Target, the bacterial copper chaperone CopZ: MNKTTLKIKGMSCAHCVKKIETALLDLNGVVVAKVNLKKEIAKVKYDGSALTLEDLTATVKEAGYEAAPNK

Starting nanobody, numbered sequentially along the chain: QVQLQESGGGLVQAGDSLRLSCAASGRTLSEYTVGWFRQAPGKEREFVAGISRLNGRLHYADFVKGRFTISRDNVKNTVYLQMNSLKPEDTAVYYCAASEGLLVYRSEERYDYWGQGTQVTVSS

All structures and binding outcomes here were predicted, with no experimental measurements behind them.

## Step 1: Arg57Asn + Ser107Arg

In the starting binder, the first parent, CDR2's Arg57 hydrogen-bonded to the backbone of target Ser49 and Ala50, and CDR3's Ser107 to target Asp26. Under Arg57Asn + Ser107Arg, predicted binding was worse. No reliable pose emerged, and neither substitution could be singled out.

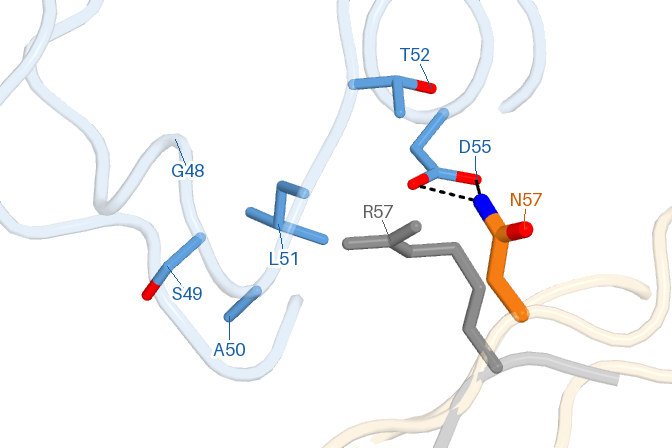
Arg57Asn, with the old side chain in gray, the new one in orange, and target residues including Ser49 and Ala50 in blue. Throughout, dashed lines are the polar contacts of just the one model drawn; the text goes by what most predictions agree on, which may be fewer bonds.

## Step 2: Arg57Thr

Arg57Thr changed only the arginine that bonded to target Ser49 and Ala50. For this binder, predicted association was disfavored relative to the parent. The complex could not be modelled with confidence, but threonine was probably too short to reach those backbone groups.

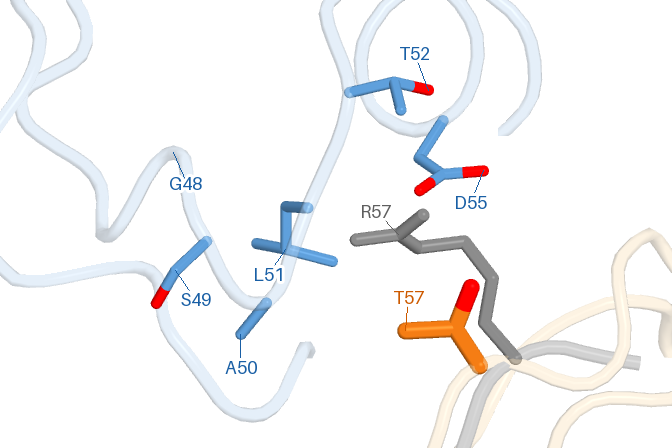
Arg57Thr beside target Gly48 to Thr52 and Asp55.

## Step 3: Tyr105Pro

Binder Tyr105, in CDR3, lay against target Leu27 and hydrogen-bonded to target Glu62. Predicted binding by the Tyr105Pro variant trailed that of the parent, and its placement was uncertain. Proline lacks both the aromatic ring and the hydroxyl, and may also have distorted the loop.

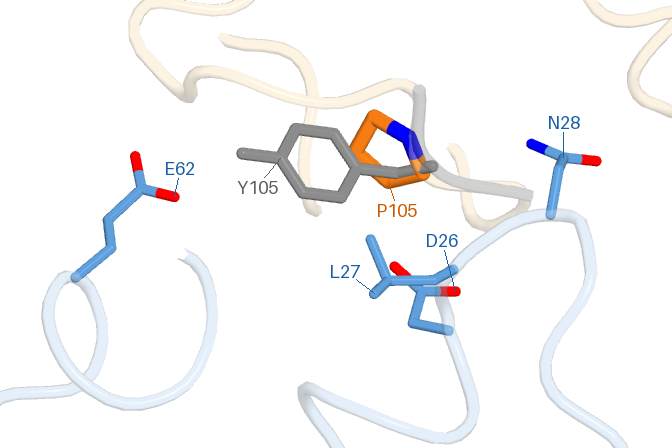
Tyr105Pro with target Asp26, Leu27, Asn28 and Glu62.

## Step 4: Leu103Trp + Arg106Val

In CDR3, Leu103 rested on target Leu27, Asp55 and Thr59. Binder Arg106 hydrogen-bonded to the target backbone at Leu25, Leu27 and Val30, paired main chains with Asp26, and touched Asn28. According to the model, Leu103Trp + Arg106Val likely diminished binding. No dependable pose was found. Tryptophan may have crowded its site, and valine's side chain cannot donate hydrogen bonds, but these effects were not separated.

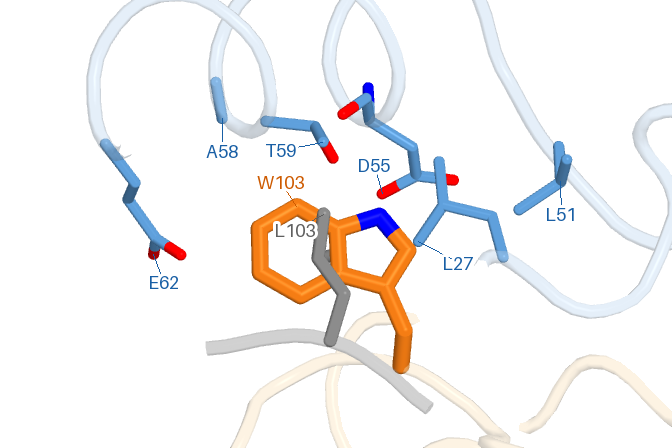
Leu103Trp among target residues including Leu27, Asp55 and Thr59.

## Step 5: Val34Ile + Arg106Lys

Binder Val34, in CDR1, had no steady target contact, while Arg106 engaged the target backbone between Leu25 and Val30. Val34Ile + Arg106Lys was favorable for predicted binding, and the variant became the parent.

Lys106 kept the bonds to target Leu25 and Asp26, lost those to Leu27 and Val30, and lay along Asp26, Leu27 and Asn28. Binder Leu54 gained contact with target Glu54, and binder Ser107 added a backbone hydrogen bond to target Asp26. Lysine may have fitted more closely while preserving the positive charge, though an indirect contribution from Ile34 remained possible.

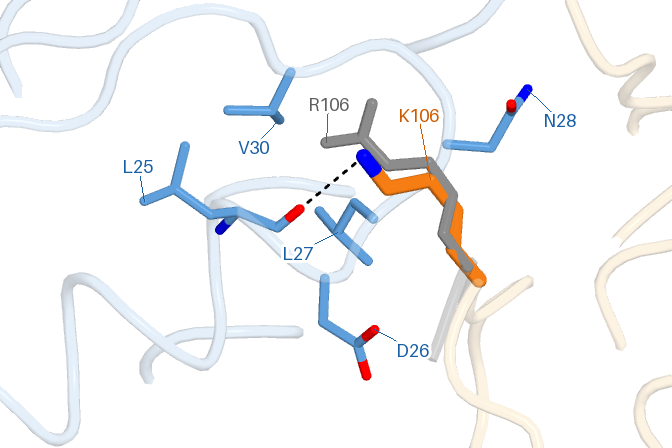
Arg106Lys with target Leu25 to Asn28 and Val30.

## Step 6: Arg57Phe + Val104Ile

Binder Arg57 now touched target Thr52 as well as bonding to Ser49 and Ala50. CDR3's Val104 shared a main-chain hydrogen bond with target Asn28. Under Arg57Phe + Val104Ile, predicted binding was far worse, with no trustworthy pose. Phenylalanine could not supply arginine's hydrogen bonds, a plausible cause, although the larger isoleucine might also have interfered.

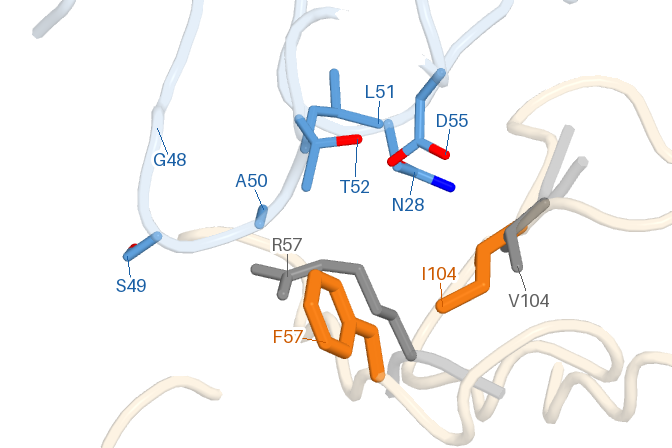
Arg57Phe + Val104Ile with target residues including Asn28, Ser49, Ala50 and Thr52.

## Step 7: Gly101Arg

CDR3's Gly101 only grazed target Glu62. For the binder carrying Gly101Arg, predicted association was strongly favored over the parent, and the substitution was carried forward.

Arg101 packed against Glu62, and binder Tyr105 gained contact with target Asp26 and Thr59. Binder Arg57 left target Thr52, and binder Arg110 lost its salt bridge to Glu62. A long, positive side chain probably suited this acidic spot, although the modelled contact was packing rather than a salt bridge. Replacing glycine may also have steadied the loop.

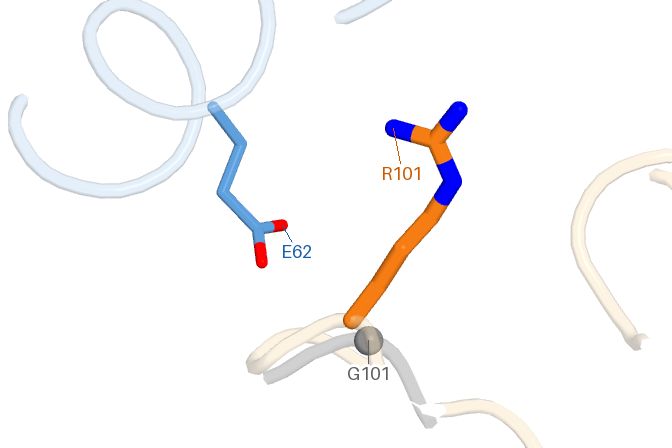
Gly101Arg beside target Glu62.

## Step 8: Leu102Arg + Glu109Gly

CDR3's Leu102 leaned on target Glu62 and hydrogen-bonded to it through its own backbone. Binder Glu109 had no persistent contact. Predicted binding by the Leu102Arg + Glu109Gly variant fell far behind that of the parent.

Arg102 kept the hydrogen bond but not the packing. Binder Leu54 and Arg101 also lost their packing, and Lys106 lost a backbone hydrogen bond to target Asp26. Adjacent arginines may have repelled each other, or glycine may have loosened CDR3.

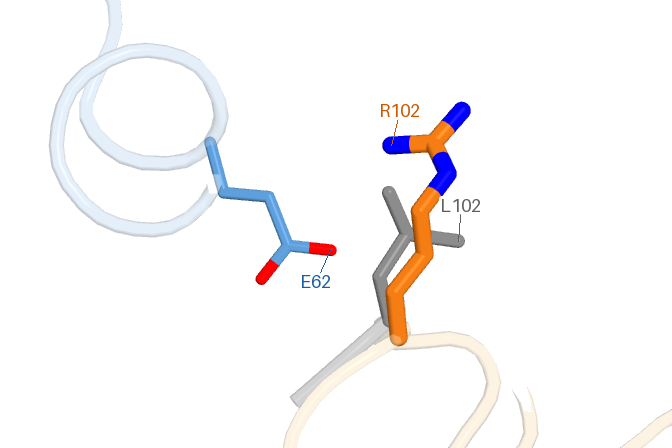
Leu102Arg beside target Glu62.

## Step 9: Leu102Ser + Tyr105Lys

Binder Leu102 and Tyr105 both engaged target Glu62, and the tyrosine also covered target Asp26, Leu27 and Thr59. The model indicated that Leu102Ser + Tyr105Lys likely weakened binding greatly.

Ser102 made no steady contact, while Lys105 touched Asp26 and formed a salt bridge with Glu62. Binder Leu54 and Arg101 lost their packing, and Leu103 left target Ala58. The new charge pair apparently could not make up for the lost packing.

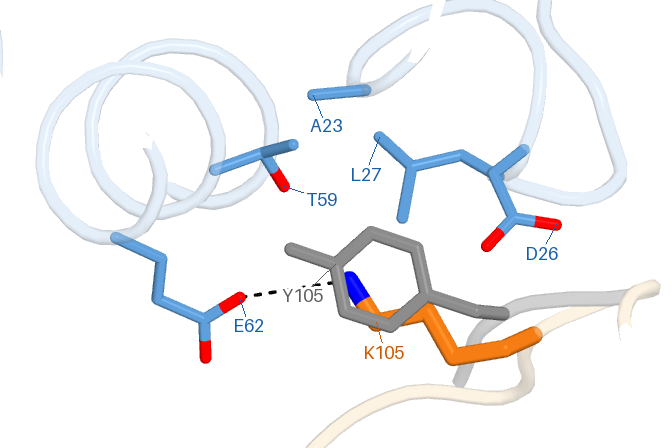
Tyr105Lys with target Ala23, Asp26, Leu27, Thr59 and Glu62.

## Step 10: Arg57Thr + Leu102Arg

In the parent, Arg57 held the backbone of target Ser49 and Ala50, and Leu102 met target Glu62. Arg57Thr + Leu102Arg was unfavorable for predicted binding.

The pose shifted. Thr57 touched target Ala50, binder Arg102 and Arg101 formed salt bridges with target Asp55 and Glu62 respectively, and binder Val104 engaged target Asn28. Binder Asn55 lost its hydrogen bond to Asp55, and Leu54 and Arg101 lost their packing. The rearrangement seemingly recovered only part of what was given up.

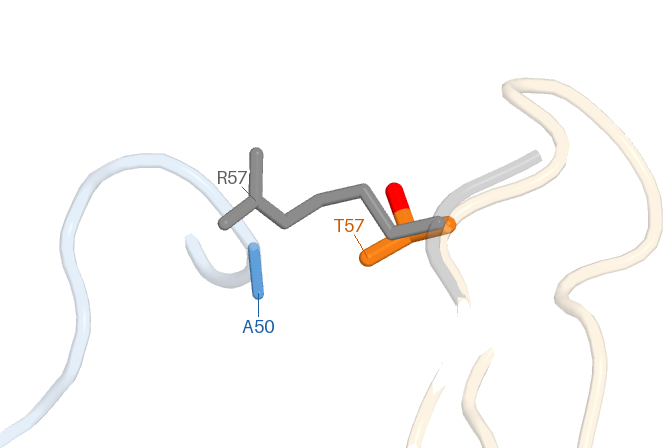
Arg57Thr near target Ala50, with the old binder laid onto the new pose.

## Step 11: Leu102Arg

This step changed only binder Leu102, which lay against target Glu62. Under Leu102Arg, predicted binding was worse. The backbone hydrogen bond survived but the packing did not, suggesting that leucine's fit mattered more here than a charge complementary to the glutamate.

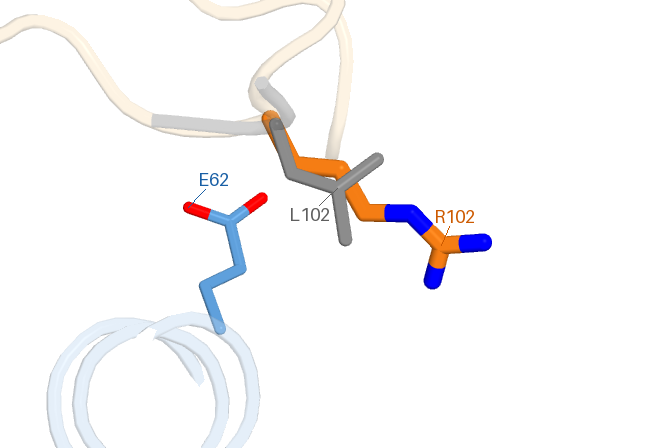
Leu102Arg with target Glu62.

## Step 12: Arg57Thr + Leu58Thr

In CDR2, Arg57 bonded to target Ser49 and Ala50, while its neighbor Leu58 had no regular target contact. For the binder carrying Arg57Thr + Leu58Thr, predicted association was strongly disfavored relative to the parent. No convincing pose was obtained. Losing arginine's hydrogen bonds was a likely factor, and Thr58's part was unresolved.

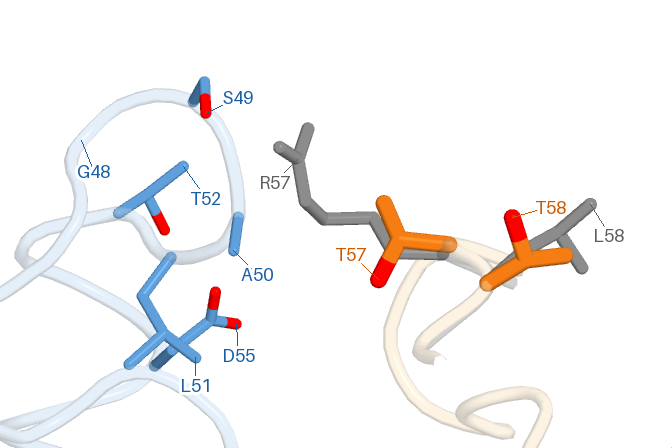
Arg57Thr + Leu58Thr beside target Gly48 to Thr52 and Asp55.

## Step 13: Arg57Thr

Arg57Thr was tried alone again, now in the parent with Ile34, Arg101 and Lys106, where Arg57 still reached target Ser49 and Ala50. Predicted binding by the variant lagged far behind that of the parent. Thr57 made no lasting contact, supporting the inference that arginine's reach to this target loop anchored CDR2.

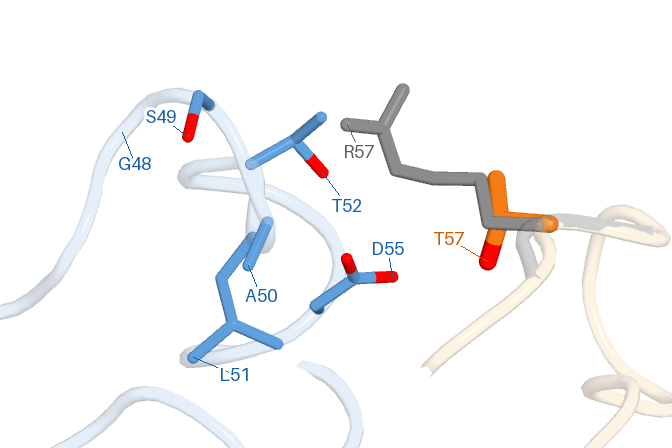
Arg57Thr with target residues including Ser49 and Ala50.

## Step 14: Leu58Thr + Leu102Arg

Binder Leu58 had no steady partner on the target, whereas Leu102 contacted target Glu62. By the model's account, Leu58Thr + Leu102Arg likely reduced binding sharply, and the pose was unresolved. The setback was larger than with Leu102Arg alone, so Leu58 may have supported CDR2's shape, though the contacts did not explain the difference.

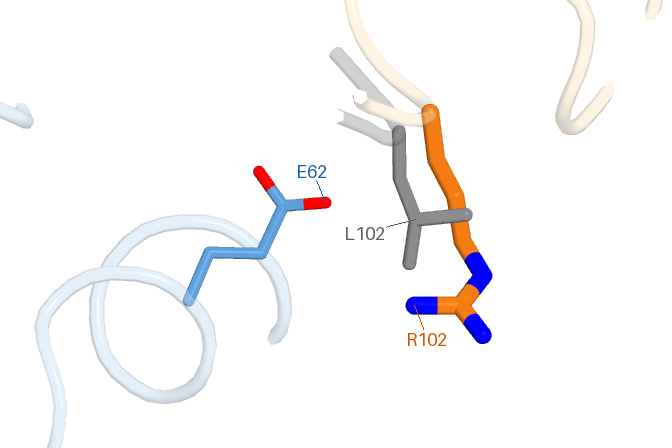
Leu102Arg next to target Glu62.

## Step 15: His59Asp

CDR2's His59 nestled against target Asn28, Ala50 and Leu51. His59Asp was highly unfavorable for predicted binding.

Asp59 touched and hydrogen-bonded to Asn28 but lost Ala50 and Leu51. Binder Arg57 gave up its bond to target Ser49 and gained a salt bridge with target Asp55. A small carboxylate probably suited this partly nonpolar site poorly, and may have disturbed the nearby arginine.

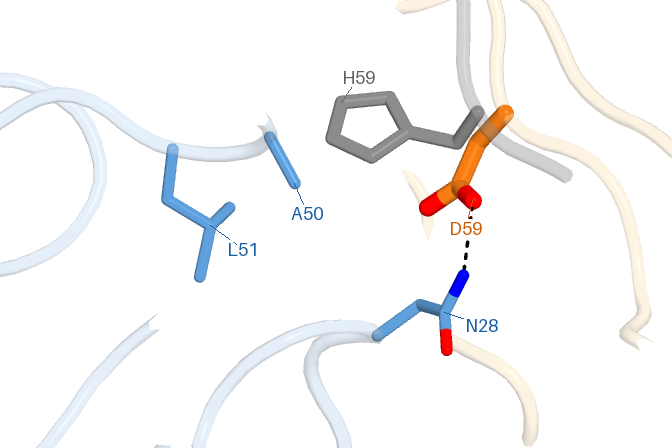
His59Asp with target Asn28, Ala50 and Leu51.

## Step 16: Tyr105Ile + Ser107His

Binder Tyr105 spanned target Asp26, Leu27, Thr59 and Glu62, while binder Ser107 bonded to Asp26 through both backbone and side chain. Under Tyr105Ile + Ser107His, predicted binding was much worse.

Both new residues merely touched Asp26. Binder Leu54 and Arg101 lost their packing, and Arg57 again traded target Ser49 for Asp55. The loss of hydrogen bonds and of the tyrosine's broad contact probably mattered, but neither substitution was isolated.

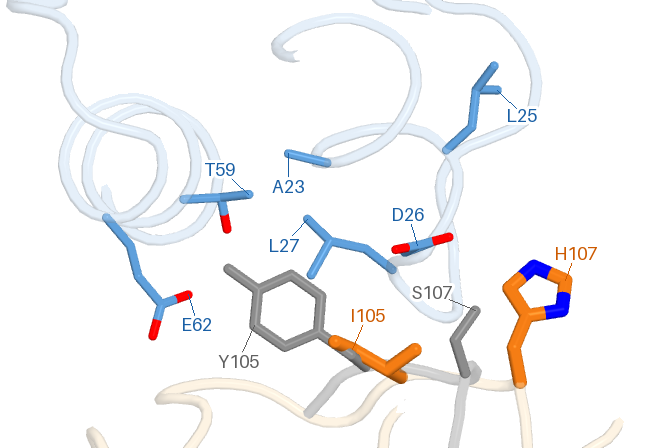
Tyr105Ile + Ser107His with target residues including Asp26, Leu27, Thr59 and Glu62.

## Step 17: Leu102Lys + Tyr105Asp

Binder Leu102 sat against target Glu62, and binder Tyr105 reached from target Asp26 to Glu62. For the binder carrying Leu102Lys + Tyr105Asp, predicted association was heavily disfavored relative to the parent. The variant could not be placed reliably. Aspartate between two target carboxylates would probably be repelled, and lysine may not have reproduced leucine's packing.

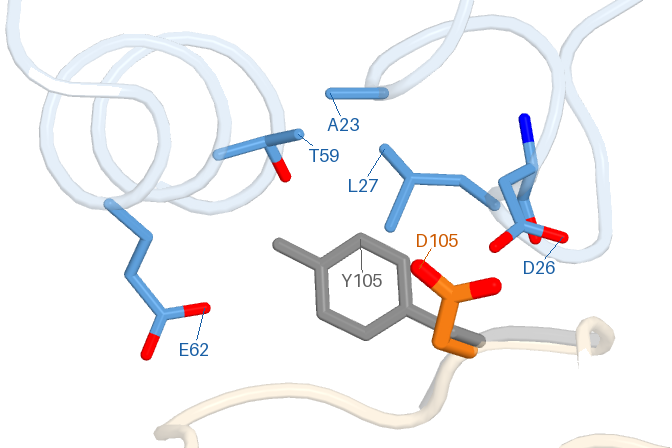
Tyr105Asp near target Asp26, Leu27, Thr59 and Glu62, with the variant laid onto the earlier design's pose.

## The resulting design

The best design came from step 7 and carried Val34Ile + Gly101Arg + Arg106Lys. Its predicted binding was far better than that of the starting nanobody, and its interface was modelled with moderate confidence.

Final sequence: QVQLQESGGGLVQAGDSLRLSCAASGRTLSEYTIGWFRQAPGKEREFVAGISRLNGRLHYADFVKGRFTISRDNVKNTVYLQMNSLKPEDTAVYYCAASERLLVYKSEERYDYWGQGTQVTVSS

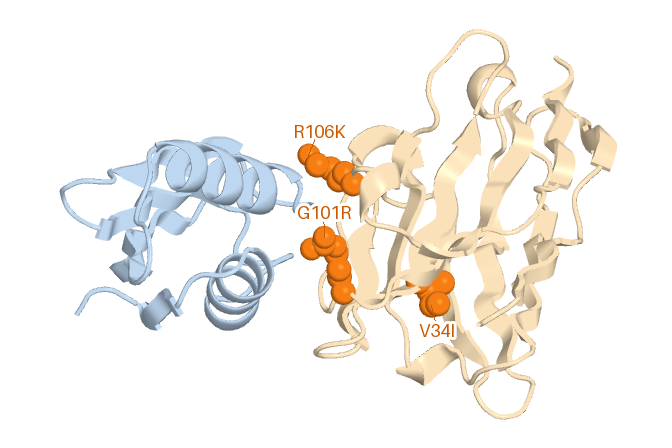
The whole final complex, with the target in pale blue, the binder in pale orange, and the side chains changed from the start as orange spheres.

## What CopZ wanted from a binder

The predictions favored a CDR3 that packed closely around target Asp26, Leu27 and Glu62. On the binder, that meant arginine at 101, leucines at 102 and 103, and tyrosine's ring and hydroxyl at 105. Target Asp26 was also held by binder Lys106, the small hydrogen-bonding Ser107 and a salt bridge from Arg110. Lysine at 106 was favored only in combination with Ile34, since neither was tried alone.

In CDR2, the predictions favored a long hydrogen-bond donor, Arg57, for the backbone of target Ser49 and Ala50, and His59's ring against target Asn28, Ala50 and Leu51. Binder Leu54, Asn55 and framework Phe47 also made contact but were never varied.

The predictions argued against shortening binder Arg57, removing Tyr105's ring, or placing an acid at 59 or, probably, 105. Positive charge was no general remedy on this acidic surface: arginine was favored at 101 but disfavored at 102, and variants that gained salt bridges while losing packing and hydrogen bonds were predicted to bind less well.